# A nanobody against a bacterial toxin

How does a protein grip a surface where charged and oily side chains sit side by side? It has to cover the oily ones without stripping water from charges that then have no partner. A largely helical site on a toxin from Pseudomonadota poses this problem to a nanobody and its binding loops, CDR1, CDR2 and CDR3.

The toxin: MTRNFKLTPVAKEDLRSIWIYSFQNWGEAQADKYVTEIYNRFEWLADNPQIGKQRDDVEQGYFCFMQGSHLIFYICEGADIHIIGVLHKSMDVLNYFDS

The starting nanobody: EVQLVESGGGLVQAGDSLRLSCTASGRIEGSYLRAWFRQAPGKEREFVSVISTLRGRTDYADSVRGRFSISADSAKNTVYLQMNSLKPEDTAVYYCAVLDMDIDPDTGGITVEFHWGQGTQVTVSS

This is the structural model for those sequences.
């Protein structure tokens, strides 16, 4: 079974911000590598959505998985997943989603 | 096509302040990151500051943190760079940019394009 994922506009901006931060600290090659690893994790989570930790304390149906220094938040939509945020682990999760 | 116009550069003395502006026109669909870079003579273009116009989050290069402040006015499609406590080392052409990132859905490959303005000169004399 082939499973897919989608990114919200907010999640796409999160990846751009992560790339910029990584670029300024470690250069282009490392920024590309780090963001690519996060992207590959999205594919893996789409195939294995049950592996994430359920985060109904944030909102009903939210799941979370730690990749490197970031938390990947997603929801399940039928056979697919929807990536709804990629937060640095030091961020206030409730404040991030309180928009 | 996106077009970026910087303004506000000039000649100032060390310790002075300047405020740069960057107004965008044309298509910037899905591109919410606006950045400032600078290039001193004989050096590579370097990152200065970035703002998300979607979420308002900001970041700065260590060399300018605490002295420079980036902000946005969404109604005017304009970002600003407030530069305080200027030093001769801040002398450079300042460029604003829009970052356009695309990720190949089949390979995960990343393409990053910067759309640059023409630049505005900032000169800080001692």
């Amino acid at each position: 079974m082939t499973r897919n994922f989608k990114l919200t506009p907010v999640a796409k901006e999160d990846l751009r911000s992560i790339w910029i931060y990584s670029f300024q600290n470690w250069g282009e090659a490392q920024a590309d590598k780090y963001v690519t690893e996060i992207y590959n994790r999205f594919e893996w989570l789409a195939d294995n959505p049950q592996i994430g930790k359920q985060r109904d304390d944030v909102e009903q149906g939210y799941f979370c998985f730690m990749q490197g220094s970031h938390l990947i938040f997603y929801i399940c939509e039928g056979a697919d997943i929807h990536i709804i945020g990629v937060l640095h682990k030091s961020m206030d999760v409730l404040n991030y989603f309180d928009s | 096509e996106v077009q970026l116009v910087e303004s506000g550069g000039g000649l100032v003395q060390a310790g002075d302040s300047l405020r740069l502006s960057c107004t965008a026109s044309g298509r910037i669909e899905g591109s919410y990151l606006r950045a400032w870079f600078r290039q001193a003579p004989g050096k590579e273009r370097e990152f200065v500051s970035v703002i998300s116009t979607l979420r308002g989050r900001t970041d700065y290069a260590d060399s300018v943190r605490g002295r420079f402040s980036i902000s946005a006015d969404s109604a005017k499609n304009t970002v600003y760079l407030q530069m305080n406590s200027l030093k001769p080392e801040d002398t450079a052409v300042y460029y604003c940019a829009v970052l356009d990132m695309d990720i190949d859905p089949d390979t995960g490959g990343i393409t990053v394009e910067f759309h640059w303005g023409q630049g505005t000169q900032v000169t800080v004399s001692s």

All structures and binding outcomes here are computed, and none has been measured. Residues are numbered sequentially along each chain, not by an antibody scheme. Each candidate carries substitutions in the nanobody and is compared with the parent, the best design so far. The first parent has no reliably predicted position on the toxin.

## 1. What does Y32E/L33K do in CDR1?

It underperforms in silico and is dropped. Charges replace an aromatic and an aliphatic side chain, perhaps removing surface suited to burial, but neither design docks convincingly enough to tell.

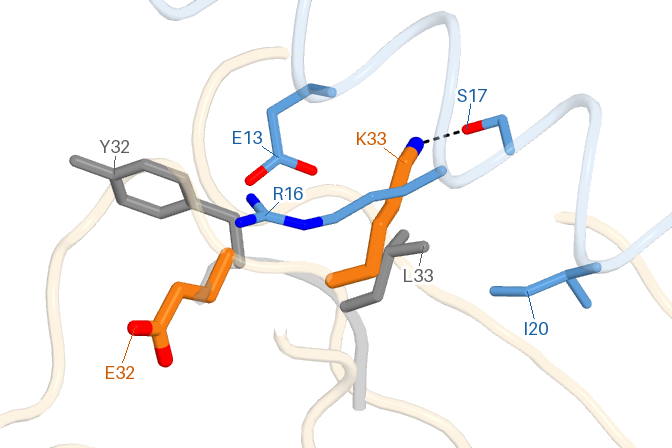
Y32E/L33K near toxin Glu13, Arg16, Ser17 and Ile20; in close-ups, old side chains are gray, new ones orange and toxin residues blue. Dashes in these pictures mark polar contacts in a single prediction; the text follows the consensus of the predictions, so the two can differ.

## 2. How does L54R/V112W fare?

The result is a predicted loss. CDR2 gains a positive charge and CDR3 a bulky ring, yet placement remains uncertain, so no contact explains the decline.

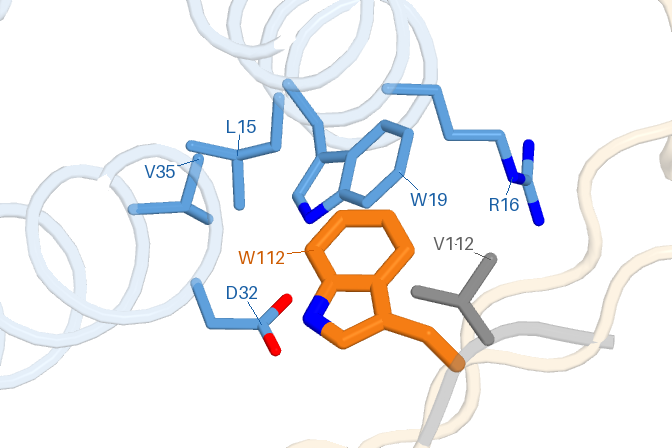
V112W with toxin Leu15, Arg16, Trp19, Asp32 and Val35.

## 3. What follows from R57Y/L99M?

Predicted binding is about the same, and the parent stays. Contacts do emerge: flexible Met99 in CDR3 lies against toxin Arg16, Trp19 and Ile20, while Tyr57 in CDR2 only grazes toxin Ser17 and Tyr21.

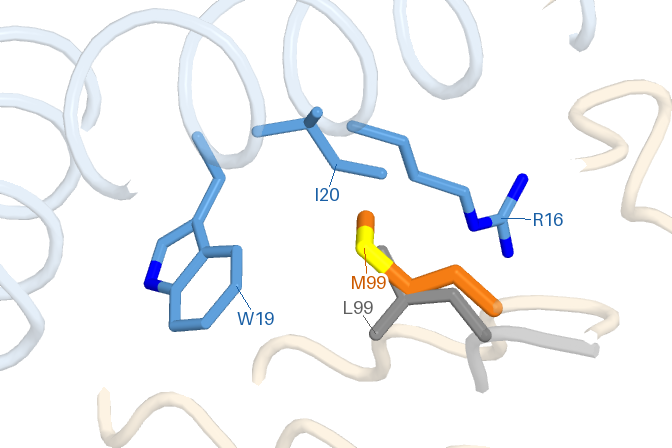
L99M with toxin Arg16, Trp19 and Ile20.

## 4. What about the aromatic pair R55F/L99F?

It roughly ties with the parent in silico and is not kept. Phe55 in CDR2 rests on toxin Pro9, Val10 and Glu13, and Phe99 covers toxin Arg16, Trp19 and Ile20. Both rings find nonpolar surface, so the contacts leave the tie unexplained.

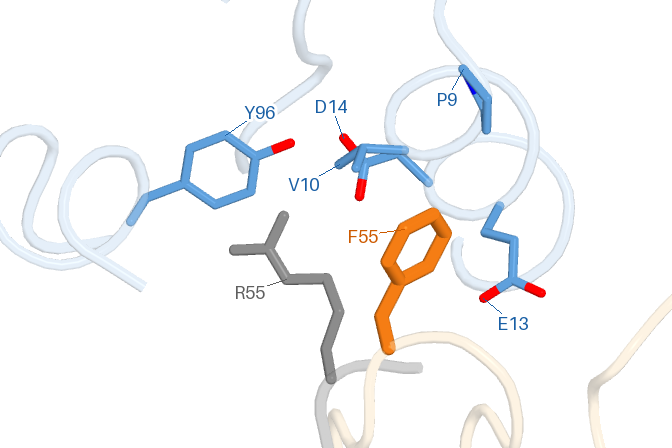
R55F with toxin Pro9, Val10, Glu13, Asp14 and Tyr96.

## 5. Does G30D/R57Y change anything?

The modelled interaction is essentially unchanged, so the parent remains. Asp30 in CDR1 could complement toxin Arg16 but only brushes it, and Tyr57 finds no lasting partner.

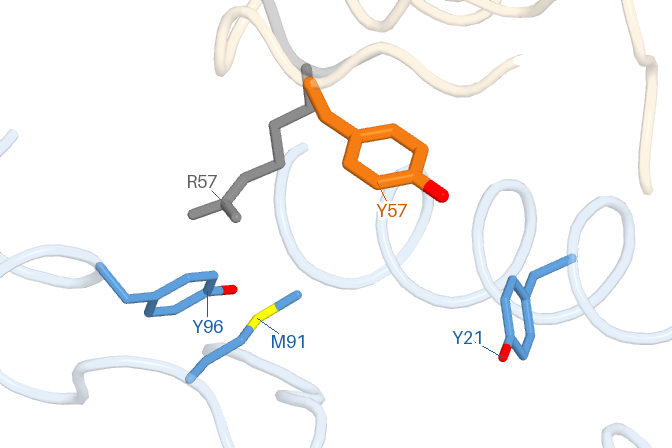
R57Y near toxin Tyr21, Met91 and Tyr96.

## 6. How does CDR2 take L54K/R55K?

The pair is predicted to impair binding and is discarded. It adds a charge at 54 and trades arginine's multiple hydrogen-bond donors for a single amine at 55. Without a dependable docking, the cause stays open.

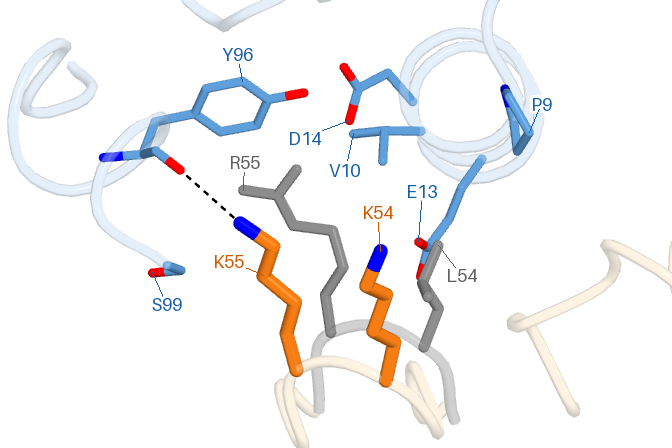
L54K/R55K near toxin Pro9, Val10, Glu13, Asp14 and Tyr96.

## 7. What does M101E/I110T do in CDR3?

The modelled interaction gets weaker, and the candidate is set aside. Two hydrophobic side chains turn polar, which may make them costlier to bury, though neither design has a settled interface to show this.

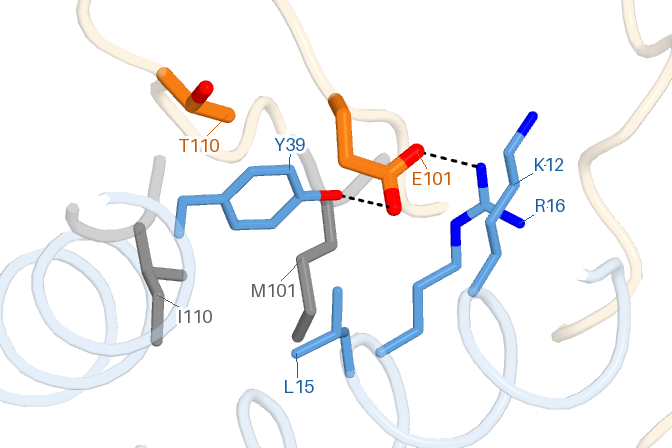
M101E/I110T with toxin Lys12, Leu15, Arg16 and Tyr39, the old binder laid onto the new pose.

## 8. And I110T/F114G?

This candidate underperforms in silico, leaving the parent in place. CDR3 loses nonpolar bulk at both positions, and glycine may loosen the loop. Placement is again too uncertain to blame either substitution.

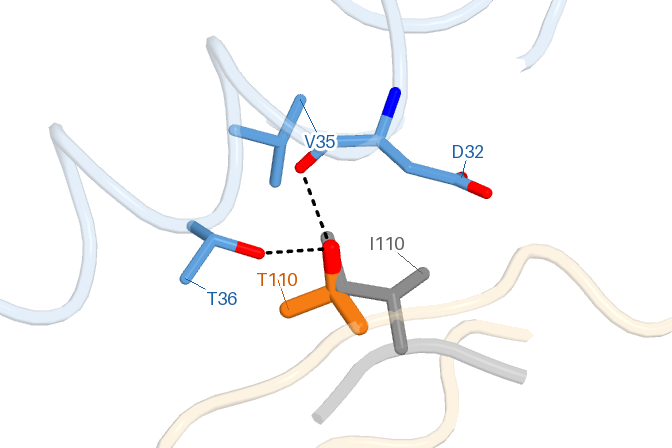
I110T near toxin Asp32, Val35 and Thr36.

## 9. What comes of L33S/G108M?

A predicted loss follows, and neither substitution is kept. CDR1 gives up a hydrophobic side chain while CDR3 gains one, but no trustworthy contacts appear to explain the result.

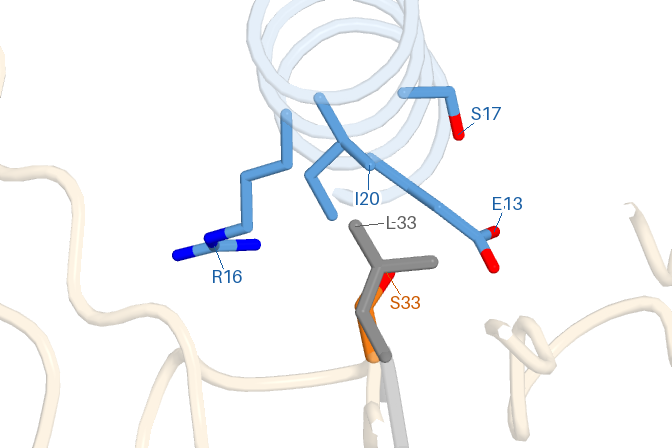
L33S near toxin Glu13, Arg16, Ser17 and Ile20.

## 10. How does S31A/G108K compare?

It far outperforms the parent in silico and replaces it. The nanobody now docks in a defined way. Ala31 in CDR1 touches toxin Pro9 and hydrogen-bonds through its backbone to toxin Arg16. Lys108 in CDR3 lies along toxin Tyr39 and forms a salt bridge with toxin Glu43.

Lysine plausibly suits this spot because its carbon chain can cover a ring while its tip reaches an acid. The substitutions arrive together, however, so neither earns sole credit.

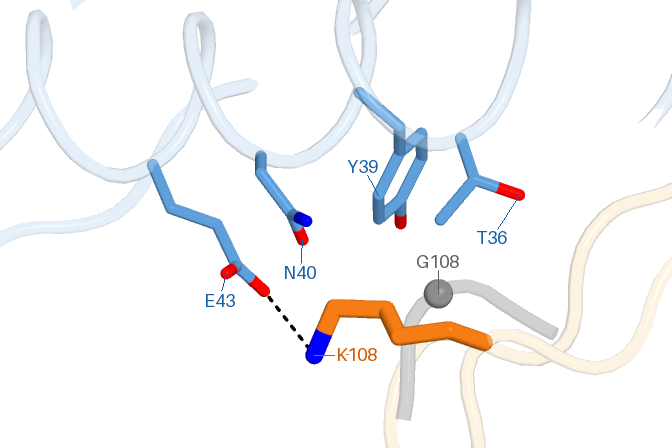
G108K with toxin Thr36, Tyr39, Asn40 and Glu43.

## 11. What happens with L33E/P105Y?

The modelled interaction gets much weaker, and the parent stays. Leu33 in CDR1 nestles against toxin Arg16, Ser17 and Ile20. Glu33 reaches the same residues, hydrogen-bonding to the serine, but brings its charge close to toxin Glu13, a likely repulsion.

In CDR3, Pro105 only skims toxin Tyr39 and Glu43, whereas Tyr105 meets toxin Phe5, Lys6 and Leu7. Meanwhile, nanobody Met101 loses toxin Trp19 and Val35. The loop seems to shift, with its new contacts failing to compensate.

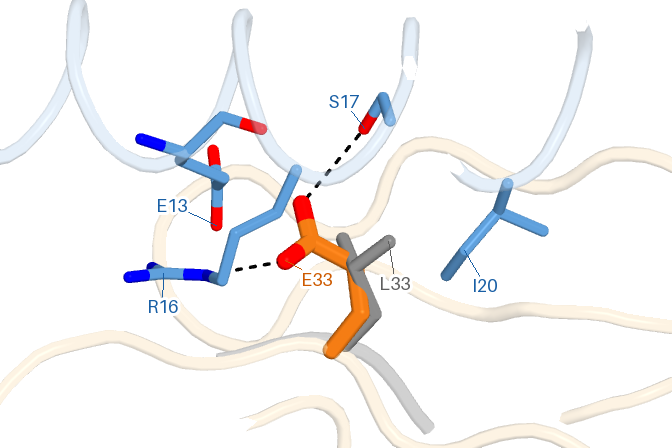
L33E with toxin Glu13, Arg16, Ser17 and Ile20.

## 12. What does S52A/R57T do to CDR2?

It brings a large predicted gain and becomes the parent. Ala52 still touches toxin Glu13, though the hydrogen bonds to that acid from nanobody Ser52 and Thr53 are lost. Thr57 keeps the old arginine's contact with toxin Tyr96 but lets go of toxin Met91.

The unchanged nanobody Arg55 gains a salt bridge with toxin Asp14. Smaller neighbors may let it settle there, so the benefit could be indirect.

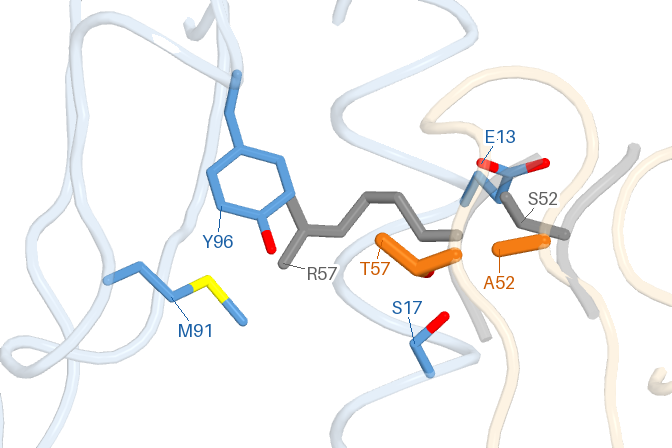
S52A/R57T with toxin Glu13, Ser17, Met91 and Tyr96.

## 13. How does A52K/L54P/R55K/F114V fare?

It is predicted to impair binding severely and is dropped. The defined docking disappears. In the parent, Ala52 sits against toxin Glu13, Leu54 and Arg55 hydrogen-bond to that acid through their backbones, and Phe114 in CDR3 touches toxin Trp19.

Proline has no backbone NH to donate, lysine may crowd position 52 or fail to replace arginine at 55, and valine has less reach than phenylalanine. Any of these could contribute.

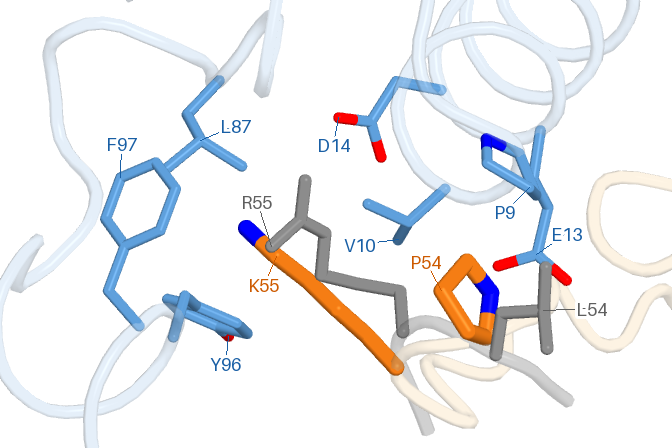
L54P/R55K with toxin Pro9, Val10, Glu13, Asp14 and Tyr96, the variant laid onto the earlier design's pose.

## 14. What is the effect of Y32R/L33T/R55G/I103L?

The candidate falls far below the parent in silico and is rejected. Arg55 in CDR2 lies against toxin Val10, Leu87 and Tyr96 and pairs with toxin Asp14, whereas Gly55 merely grazes toxin Glu13. In CDR1, Thr33 retains toxin Arg16 but loses Glu13 and Ser17.

Arg32 adds a contact with toxin Glu13, and Leu103 in CDR3, like isoleucine, touches toxin Tyr39. The losses at 55 and 33 therefore look the likelier causes.

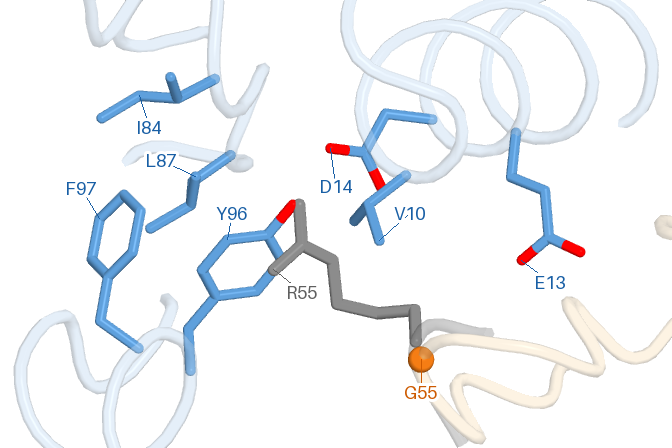
R55G with toxin Val10, Glu13, Asp14, Leu87 and Tyr96.

## 15. Where does G30P/L99F/D102E/V112T lead?

It is predicted to improve binding and becomes the parent. In CDR3, Asp102 has no steady partner, but the longer Glu102 forms a salt bridge with toxin Arg16. Phe99 keeps leucine's contacts with toxin Arg16, Trp19 and Ile20, and Thr112 stays on toxin Trp19. Pro30 in CDR1 just brushes toxin Glu13, and nanobody Phe114 gains toxin Ile20.

The added charge pair is a plausible contributor, although no candidate isolates it.

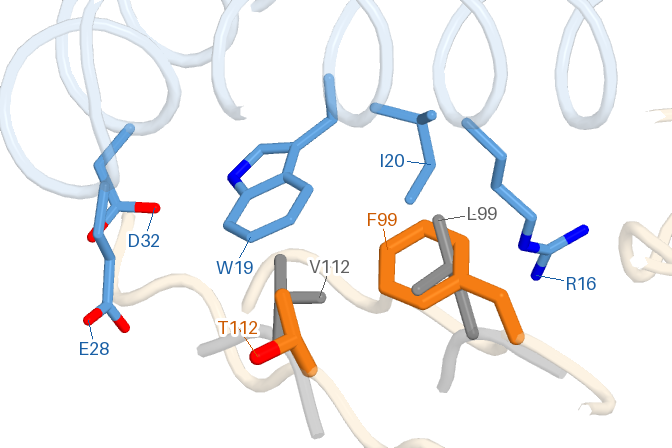
L99F/V112T with toxin Arg16, Trp19, Ile20, Glu28 and Asp32.

## 16. What does L33Q/R55W/F99Y/M101Y do?

The predicted loss is large, so the parent is retained. No dependable docking survives. Tryptophan cannot reproduce the salt bridge from Arg55 to toxin Asp14, and Gln33 and Tyr99 bring polar groups to positions beside toxin Ile20. Rigid Tyr101 may fit poorly where flexible methionine lies among toxin Leu15, Arg16, Trp19 and Val35.

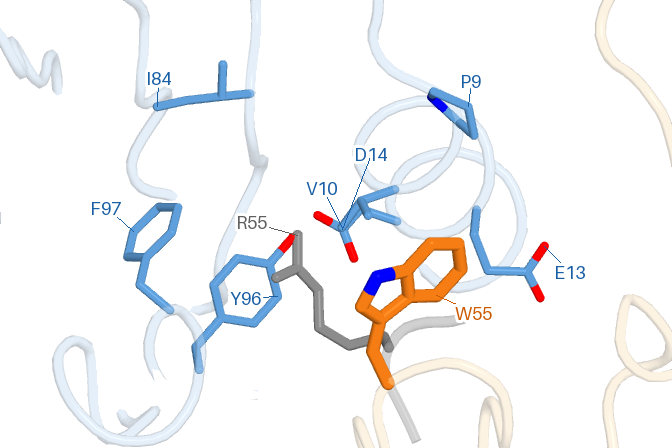
R55W with toxin Pro9, Val10, Glu13, Asp14 and Tyr96.

## 17. How does A31R/L33V/D100S/I103N compare?

Modelled binding becomes much weaker, and the candidate is discarded. Its placement is uncertain, so only the parent's contacts offer clues. In CDR1, Arg31 puts a positive charge at a position beside toxin Arg16, and Val33 shortens a well-packed leucine. In CDR3, Ser100 removes an acid paired with toxin Arg16, while Asn103 replaces a hydrophobic partner of toxin Val35 and Tyr39.

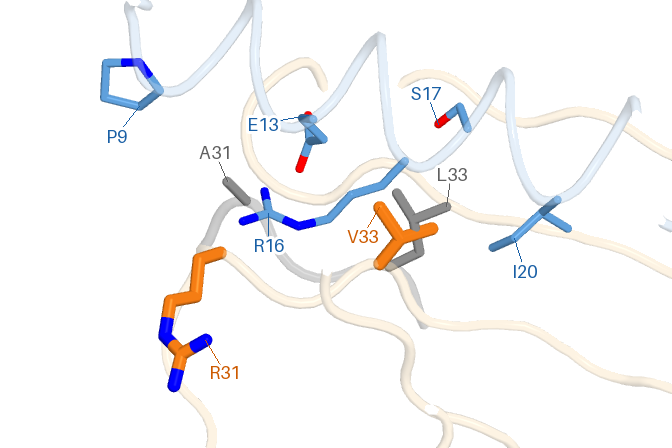
A31R/L33V with toxin Pro9, Glu13, Arg16, Ser17 and Ile20.

## What does this toxin want from a binder?

The best design is candidate 15, which carries G30P/S31A/S52A/R57T/L99F/D102E/G108K/V112T and far outperforms the start in silico, with a confidently modelled interface.

Its sequence: EVQLVESGGGLVQAGDSLRLSCTASGRIEPAYLRAWFRQAPGKEREFVSVIATLRGTTDYADSVRGRFSISADSAKNTVYLQMNSLKPEDTAVYYCAVFDMEIDPDTKGITTEFHWGQGTQVTVSS

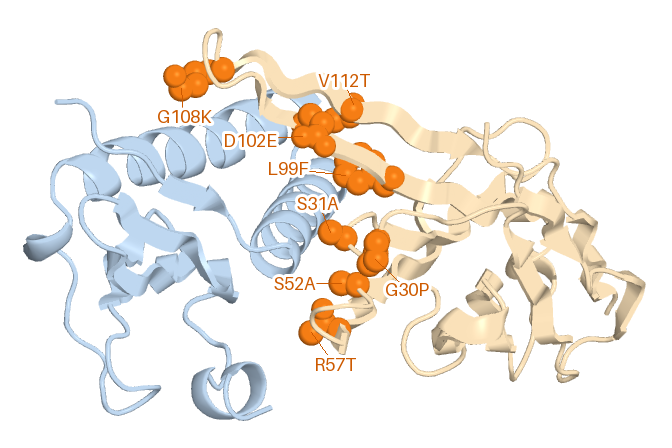
The final complex, with the toxin pale blue, the nanobody pale orange and side chains that differ from the start as orange spheres.

The predictions favor matching each charge with a partner. Nanobody Arg55 pairs with toxin Asp14, Lys108 with toxin Glu43, and the acids at 100 and 102 with toxin Arg16. Toxin Glu13 takes backbone hydrogen bonds from nanobody positions 53 to 55, with small side chains nearby at 31, 52 and 57.

They also favor hydrophobic cover between those charges. Nanobody Leu33, Phe99, Met101, Ile103, Ile110 and Phe114 spread over toxin Trp19, Ile20, Val35 and Tyr39, while Leu54 covers toxin Pro9 and Val10.

The models argue against an acid at 33, proline at 54, removing Arg55, or making the hydrophobic positions smaller or more polar. Because every candidate combines substitutions, these preferences for single positions remain inferences.